# Side-chain swaps in a minibinder against a Fusarium reductase

A surface that mixes charges, hydrophobic side chains and exposed backbone poses a chemical problem: a binder must cover the nonpolar parts without stranding the polar groups beside them. The target here was the Fusarium 2,5-diamino-6-ribosylamino-4(3H)-pyrimidinone 5'-phosphate reductase, and the binder was a 68-residue miniprotein. All structures and effects on binding were computed, not measured.

Target sequence: MPQLRYNVTTSLDGYIASLDGSADWNIDDSTIDFDALYEEFDFFVMGRKTYEIMLSFGGPDENRLCNRPKENVIVASRSLKPEDFPGITILSTNVVEFIRQLKLGAGKDIWLMGGNDLATQCLRAGLVDTIEAAIMPVVLGEGIKLIDSCENLPVRLNLLGSERLESGIIMTRYAVMQEPCK

Starting binder: MEDLTPQELAELAINNPGEKKILRKYDPELVKKVAREFLTGKISKKKYSPEQRRNVARFVAAYQSLDD

The two are predicted to dock like this:
């Protein structure tokens, strides 16, 4: 059954982006095998702003997802027109329920790519299986939080693994616990 | 700012880091048009340097912060 993996970069103090939406403070570390990482997933789920940032680097036909089946690339948006982006699936409603159905099906894992609003919705619904943070050696002091406040916080995590990179990045993987009686 | 064509704003965007404060000085409809042209692939980025691609990303991020 596909796992829903919230896999993102963060600052040490827990932000996934600066307030203006940029992530210029990310370190490019050539030892990260992004091709292998992308092959762990069949499904890619994100909000509109995350998708638009991805497109700003390469466009609809020049990104890492452009050769994936359209049904496997899901963007939550009420403003993007499907006719302008025929290579993806745009959902204006019920994105959390769509993700729930993906987890009940077959295939490799589901990459929850962001932003923090969609990730918070998925966490609130109990759908997030792992939080996988690449922690950048930077402190921002403010920014877009990894997760916003929601009624089911705090959520406990179990460490599955970590790896220190020569760049100073710490790769982490945490299982999201379903706590009995909290 | 002066009247710019979409092409002129796109050239400024690829050669200067996008900033929310600076984008506010342009016609909002022009900024929106140029952002959409970057996003839909009407403007190919194949000829852009890595720095120019980062500047496009900054432009889009700044545009997103204006339309929240």
């Amino acid at each position: 059954m596909p796992q829903l993996r919230y896999n993102v970069t963060t600052s040490l103090d827990g932000y996934i982006a600066s307030l203006d939406g940029s992530a210029d403070w990310n370190i490019d570390d050539s030892t990260i095998d992004f091709d292998a990482l992308y092959e762990e997933f069949d499904f890619f789920v994100m909000g509109r702003k995350t998708y638009e940032i991805m497109l700003s680097f390469g466009g609809p036909d020049e990104n890492r997802l452009c050769n994936r089946p359209k049904e496997n690339v899901i963007v939550a948006s009420r403003s993007l027109k499907p006719e302008d982006f025929p290579g993806i699936t745009i959902l204006s409603t019920n994105v959390v329920e769509f993700i729930r159905q993906l987890k009940l099906g077959a295939g490799k894992d589901i990459w929850l790519m962001g932003g923090n609003d969609l990730a918070t919705q998925c966490l609130r619904a109990g759908l997030v299986d792992t939080i996988e943070a690449a922690i950048m050696p930077v402190v921002l002091g403010e920014g877009i939080k990894l997760i916003d406040s929601c009624e089911n916080l705090p959520v406990r995590l179990n460490l599955l693994g970590s790896e220190r990179l020569e760049s100073g990045i710490i790769m982490t993987r945490y299982a999201v616990m379903q706590e009995p009686c909290k | 700012m002066e009247d710019l064509t979409p092409q002129e704003l796109a050239e400024l965007a690829i050669n200067n880091p996008g900033e929310k404060k600076i984008l506010r000085k342009y016609d909002p409809e022009l900024v929106k048009k140029v952002a959409r042209e970057f996003l839909t692939g009407k403007i190919s980025k194949k000829k852009y340097s890595p720095e120019q691609r980062r500047n496009v990303a900054r432009f889009v991020a700044a545009y997103q912060s204006l339309d929240d």

On the target, a helical stretch carried charged Arg48, Lys49 and Glu52 alongside Ile53, Leu55, Ser56 and Phe57. A loop with Gly58, Gly59, Pro60 and Glu62 followed it, while Gly21, Ser22, Asp84 and Phe85 lay nearby. The starting binder, the initial running best, could not be placed on the target with confidence. Every swap below refers to the binder.

## K45P

The model indicated that K45P likely had no effect on binding. Proline removed a positive charge and restricted the backbone of a binder loop, but the placement remained uncertain and the swap was not kept.

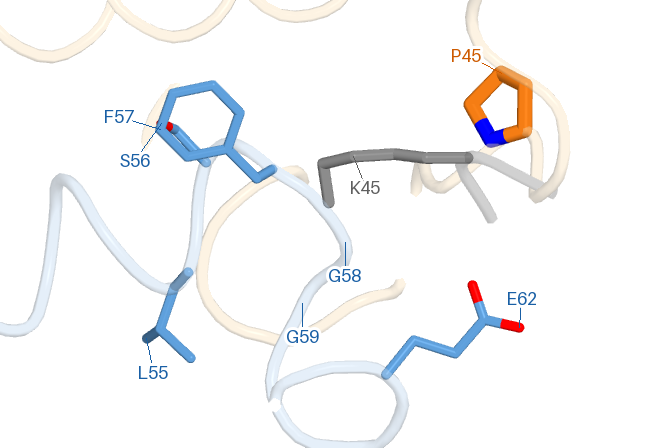
K45P is shown near target Ser56, Phe57 and Gly58, with the old side chain gray, the new one orange and target residues blue. In every panel, a dashed line is a polar contact in that particular model; the discussion ignores those that don't recur across predictions.

## T40N/R58L

The predicted affinity of T40N/R58L declined from the running best. Asparagine replaced a β-branched residue in helix 3, and leucine removed a charge from helix 4. With no dependable pose, neither swap could be tied to a contact.

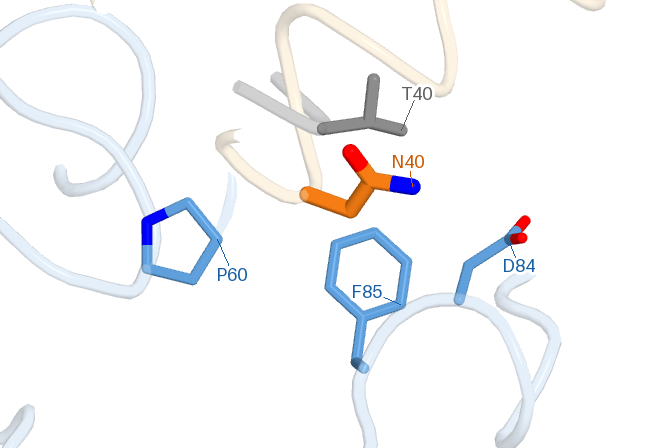
T40N is shown with target Pro60, Asp84 and Phe85.

## A61L/Q64E

According to the prediction, A61L/Q64E made the binder worse at holding the target. The pair added hydrophobic bulk and a negative charge to helix 4, and the docking stayed unresolved.

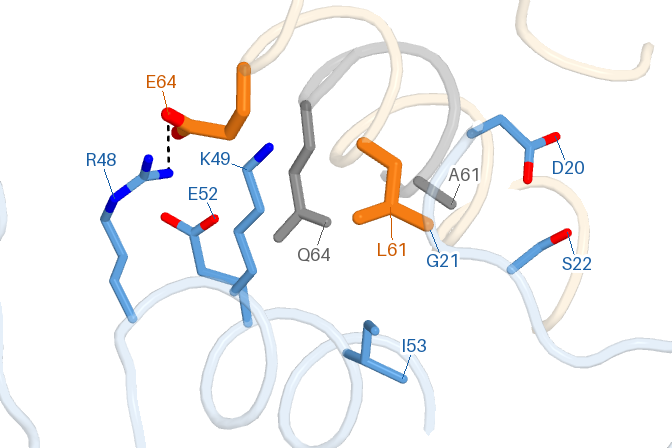
A61L and Q64E are shown with target Gly21, Ser22, Lys49, Glu52 and Ile53.

## L39F

The L39F mutant was expected to bind less well. A rigid aromatic ring may have suited this helix 3 position less than leucine did, although no reliable contacts were available to support that inference.

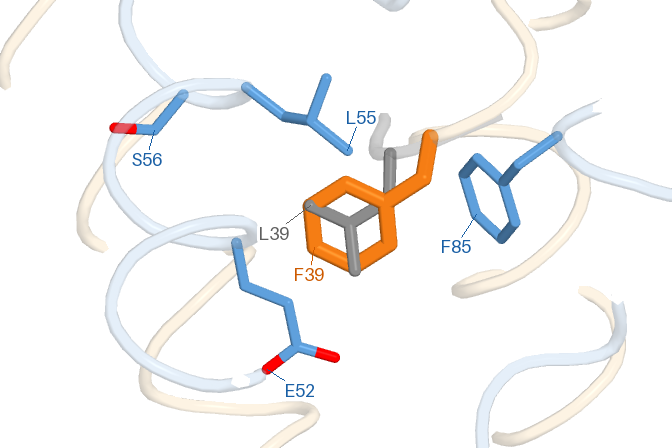
L39F is shown with target Glu52, Leu55, Ser56 and Phe85.

## T40R/R58Y

In the model, T40R/R58Y likely diminished binding. Helix 3 gained a long cationic side chain while helix 4 traded one for an aromatic ring. The orientation remained too uncertain to explain the loss.

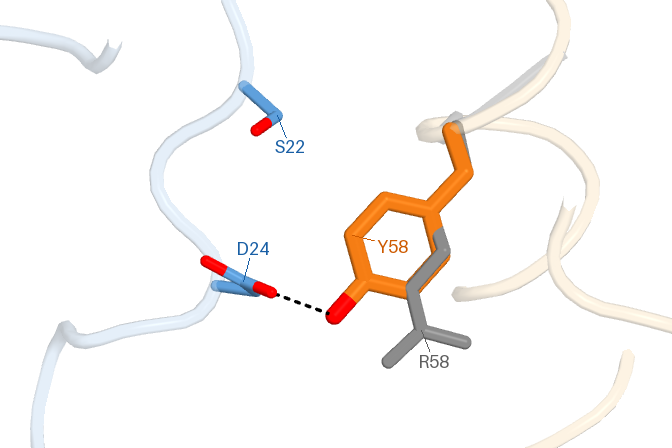
R58Y is shown with target Ser22 and Asp24.

## L39E/V56I

Computed affinity fell below the running best with L39E/V56I. Replacing the helix 3 leucine with a carboxylate was chemically more drastic than adding a carbon to Val56 in helix 4, but the effects were not separated and no credible pose emerged.

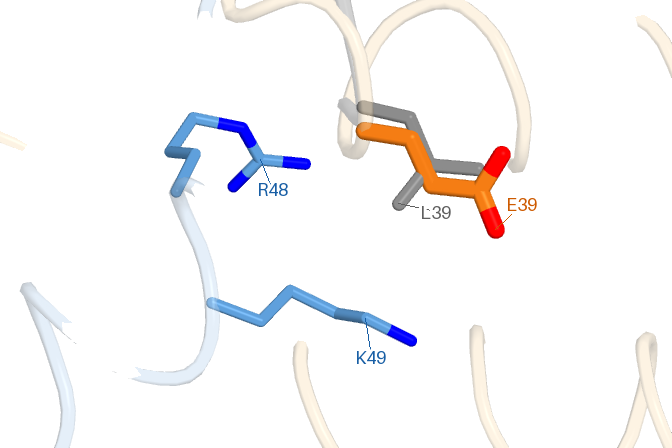
L39E is shown with target Arg48 and Lys49, with the old binder laid onto the new pose.

## K45L/A61G

The prediction left K45L/A61G about as good at holding the target as the running best. The loop became more hydrophobic and helix 4 lost a methyl group, without settling the binder's position. The pair was not retained.

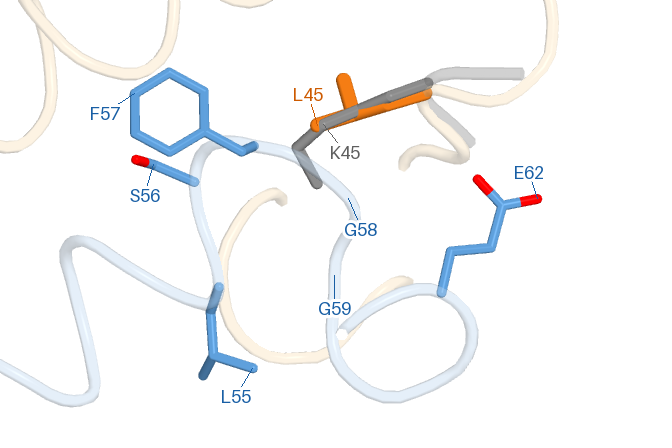
K45L is shown with target residues Leu55 to Gly59 and Glu62.

## T40S/Q64A

The T40S/Q64A mutant was modelled as a weaker binder. Both swaps trimmed helical side chains, removing a methyl group and a hydrogen-bonding amide, respectively. No trustworthy interface was available to show which mattered.

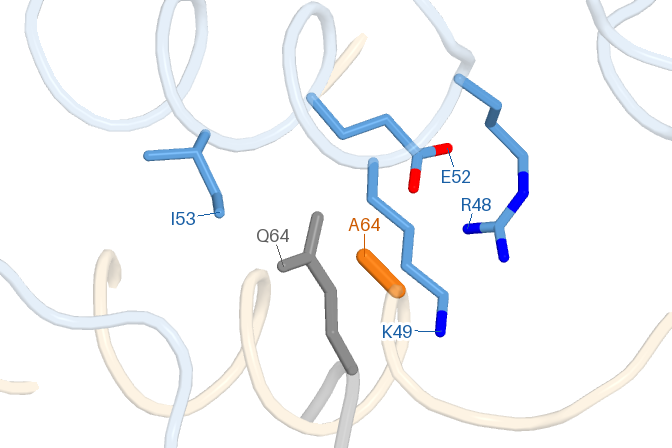
Q64A is shown with target Arg48, Lys49, Glu52 and Ile53.

## V60S

The calculation suggested that V60S reduced binding. Serine offered less nonpolar surface on helix 4 than valine, a plausible cost that the still uncertain pose could not confirm.

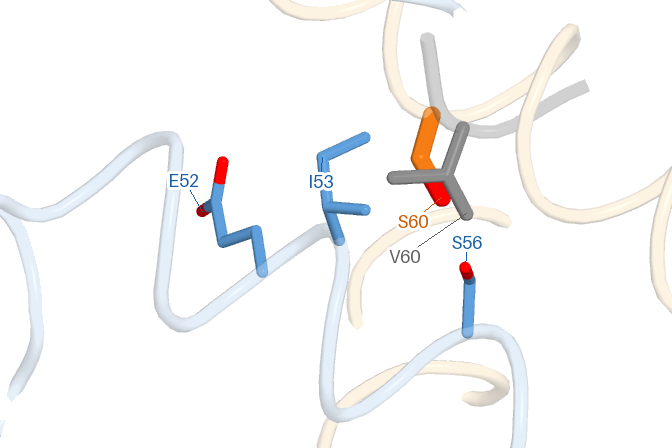
V60S is shown with target Glu52, Ile53 and Ser56.

## R58F/Q64I

Predicted affinity dropped with R58F/Q64I. Making these polar helix 4 positions hydrophobic did not yield a well-defined complex, so the starting sequence remained the running best.

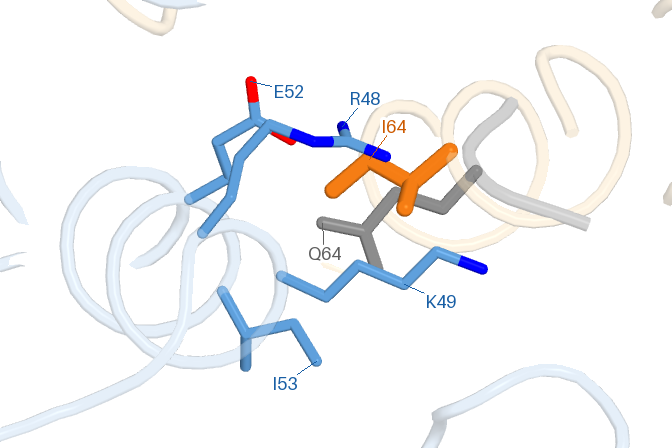
Q64I is shown with target Arg48, Lys49, Glu52 and Ile53.

## A57V

According to the prediction, A57V made the binder better at holding the target. The complex now had a confident pose, in which binder Val57 in helix 4 rested against target Ser56 and Phe57. Its branched side chain probably reached the aromatic ring more effectively than alanine's methyl group could. This mutant became the running best.

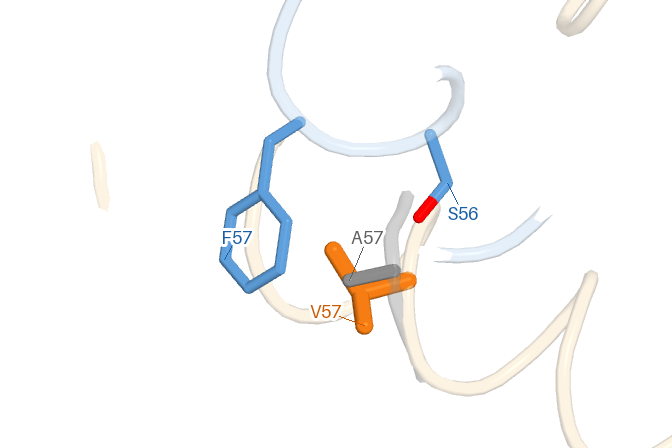
A57V is shown with target Ser56 and Phe57.

## R58Q/A61I

The R58Q/A61I mutant was expected to bind better, and both helix 4 swaps were carried forward. Binder Ala61 had touched only target Gly21, whereas Ile61 also reached Ser22 and Ile53. Binder Arg58 had formed a salt bridge with target Asp24, but Gln58 found no stable partner. Binder Gln64 also lost its packing on target Ile53.

The broader packing of Ile61 may have outweighed these losses, though neither swap was tested alone. Bulk at position 61 was no guarantee, since leucine there had been part of a poorer mutant of the starting sequence.

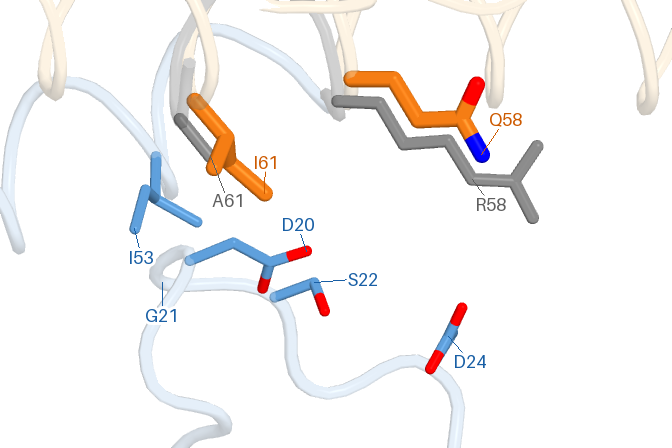
R58Q and A61I are shown with target Gly21, Ser22, Asp24 and Ile53.

## E37L

The model indicated that E37L likely enhanced binding, and it was kept. Neither glutamate nor leucine at this helix 3 position engaged the target consistently, so contacts did not explain the gain. An indirect effect on the binder's fold or charge was possible.

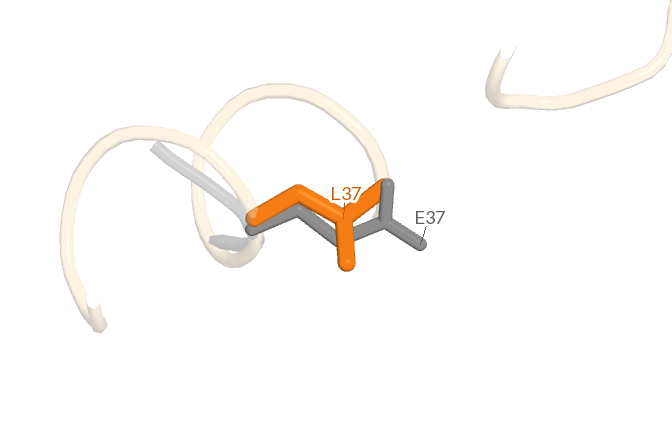
E37L is shown with no target residue close enough to be drawn.

## K45P/V56I

Computed affinity rose with K45P/V56I, which became the running best. Binder Lys45 had lain against target Ser56, and Pro45 extended this contact to Phe57 and Gly58. In the same loop, binder Ser44 gained a hydrogen bond to target Glu62, and binder Lys46 gained one to that residue's backbone. Binder position 56 only grazed target Ser56, whether as valine or isoleucine.

Proline may have held the loop in a shape that matched the target. However, K45P alone had been neutral in the starting sequence, so any benefit appeared to depend on V56I or on the swaps accepted since.

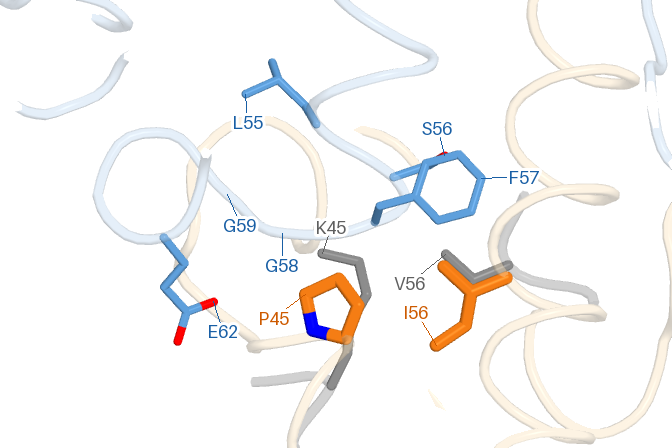
K45P and V56I are shown with target Ser56, Phe57, Gly58 and Glu62.

## F38W/V57Y

The prediction made F38W/V57Y far worse at holding the target, and the pair was discarded. Binder Phe38 in helix 3 had brushed target Leu55 and Gly59, while Val57 had sat against target Ser56 and Phe57. With both enlarged, the complex lost its defined pose. Crowding was a reasonable inference, but it could not be assigned to either ring.

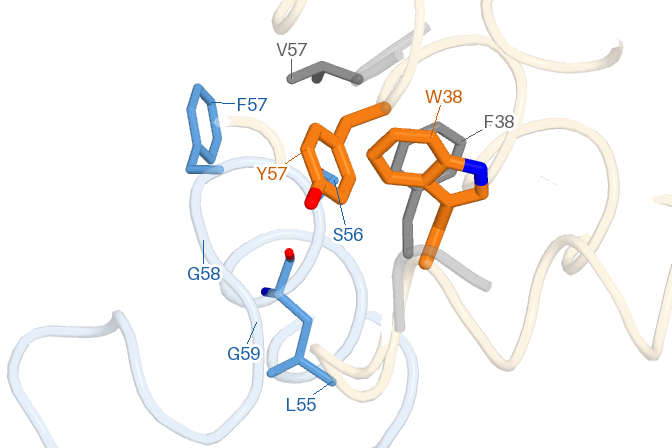
F38W and V57Y are shown with target residues Leu55 to Gly59, with the mutant laid onto the earlier design's pose.

## V31I/V34A

The V31I/V34A mutant was modelled as a stronger binder and became the running best. Neither helix 3 position made lasting contact with the target before or after. Elsewhere, binder Tyr63 gained packing and a hydrogen bond with target Glu52, while binder Val57 lost contact with target Ser56. Repacking within the binder may have shifted how helix 4 met the target.

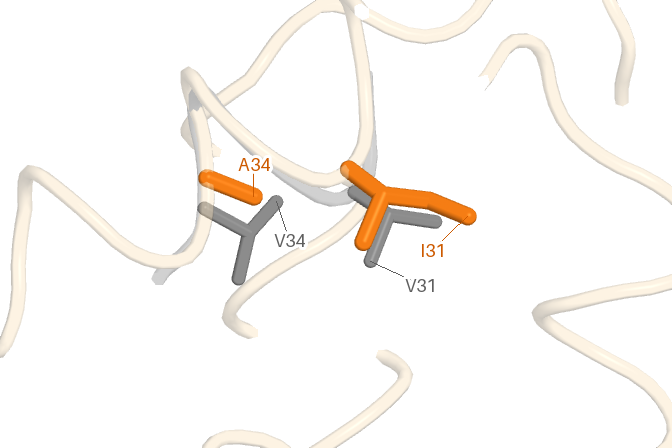
V31I and V34A are shown with no target residue close enough to be drawn.

## L39V

In the model, L39V likely diminished binding, and it was not kept. Valine touched target Glu52 and Leu55, as leucine had, and binder Val57 regained target Ser56, so the contacts did not account for the decline. Because phenylalanine had also fared worse here, as had glutamate in a pair, leucine's length and shape may have fitted best.

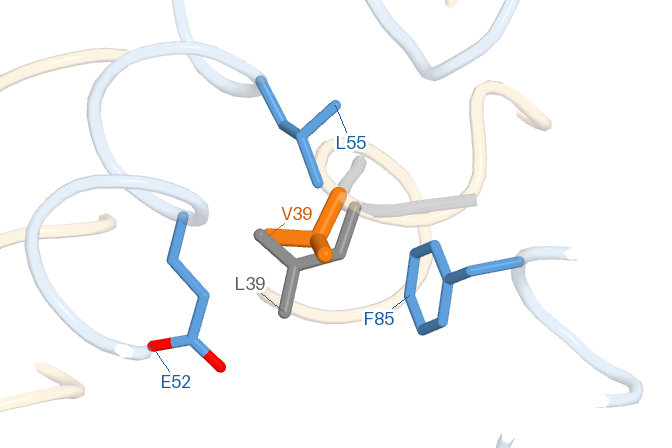
L39V is shown with target Glu52, Leu55 and Phe85.

## G41W

Predicted affinity fell far below the running best with G41W. Binder Gly41, in the loop after helix 3, had only skimmed target Gly59 and Pro60. Tryptophan lay against target Gly58 and Gly59 and hydrogen-bonded to the backbone of Leu55. However, binder Ser44 lost its hydrogen bond to target Glu62, and binder Pro45 left target Ser56 and Phe57. The indole, or the loss of glycine's backbone freedom, probably displaced the loop at a cost the new contacts did not repay.

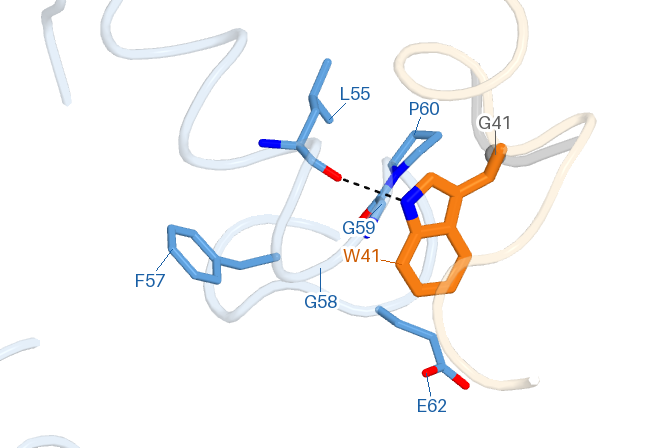
G41W is shown with target Leu55, Gly58, Gly59, Pro60 and Glu62.

## The final design

The best design overall carried V31I/V34A/E37L/K45P/V56I/A57V/R58Q/A61I. It had a confidently modelled interface and was predicted to bind far better than the start.

Final binder: MEDLTPQELAELAINNPGEKKILRKYDPELIKKAARLFLTGKISPKKYSPEQRRNIVQFVIAYQSLDD

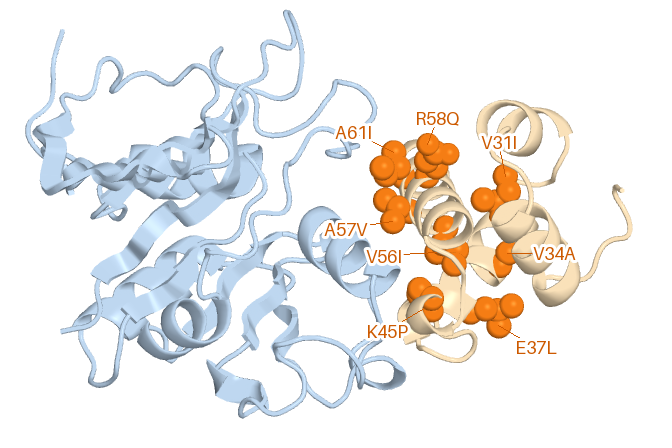
The final complex is shown with the target pale blue, the binder pale orange and side chains that differ from the start as orange spheres.

## What the predictions favored

The predictions favored medium-sized aliphatic side chains along the target helix. Binder Val57 met target Phe57, Val60 met Glu52 and Ser56, Leu39 met Glu52 and Leu55, and Ile61 spanned Gly21, Ser22 and Ile53. The binder loop did best with glycine at position 41, proline at 45 against target Ser56 to Gly58, and the hydrogen-bonding Ser44 and Lys46 beside target Glu62.

Polar residues completed the modelled interface. Binder Tyr63 and Gln64 hydrogen-bonded to target Glu52, and Gln64 also bonded to the Lys49 backbone and packed on Lys49 and Ile53. Binder Thr40 rested on target Asp84 and Phe85. Binder Arg36 and Asp67 formed salt bridges with target Asp84 and Arg48, respectively, although neither was varied.

The predictions argued against tryptophan at binder position 41, larger aromatics at 38 and 57 together, serine at 60, and the tested replacements for Leu39. Swaps of Thr40 or Gln64 also fared worse, but only in pairs and without a reliable pose. Overall, the model favored modest gains in nonpolar packing that left the loop seated and its polar partners in reach.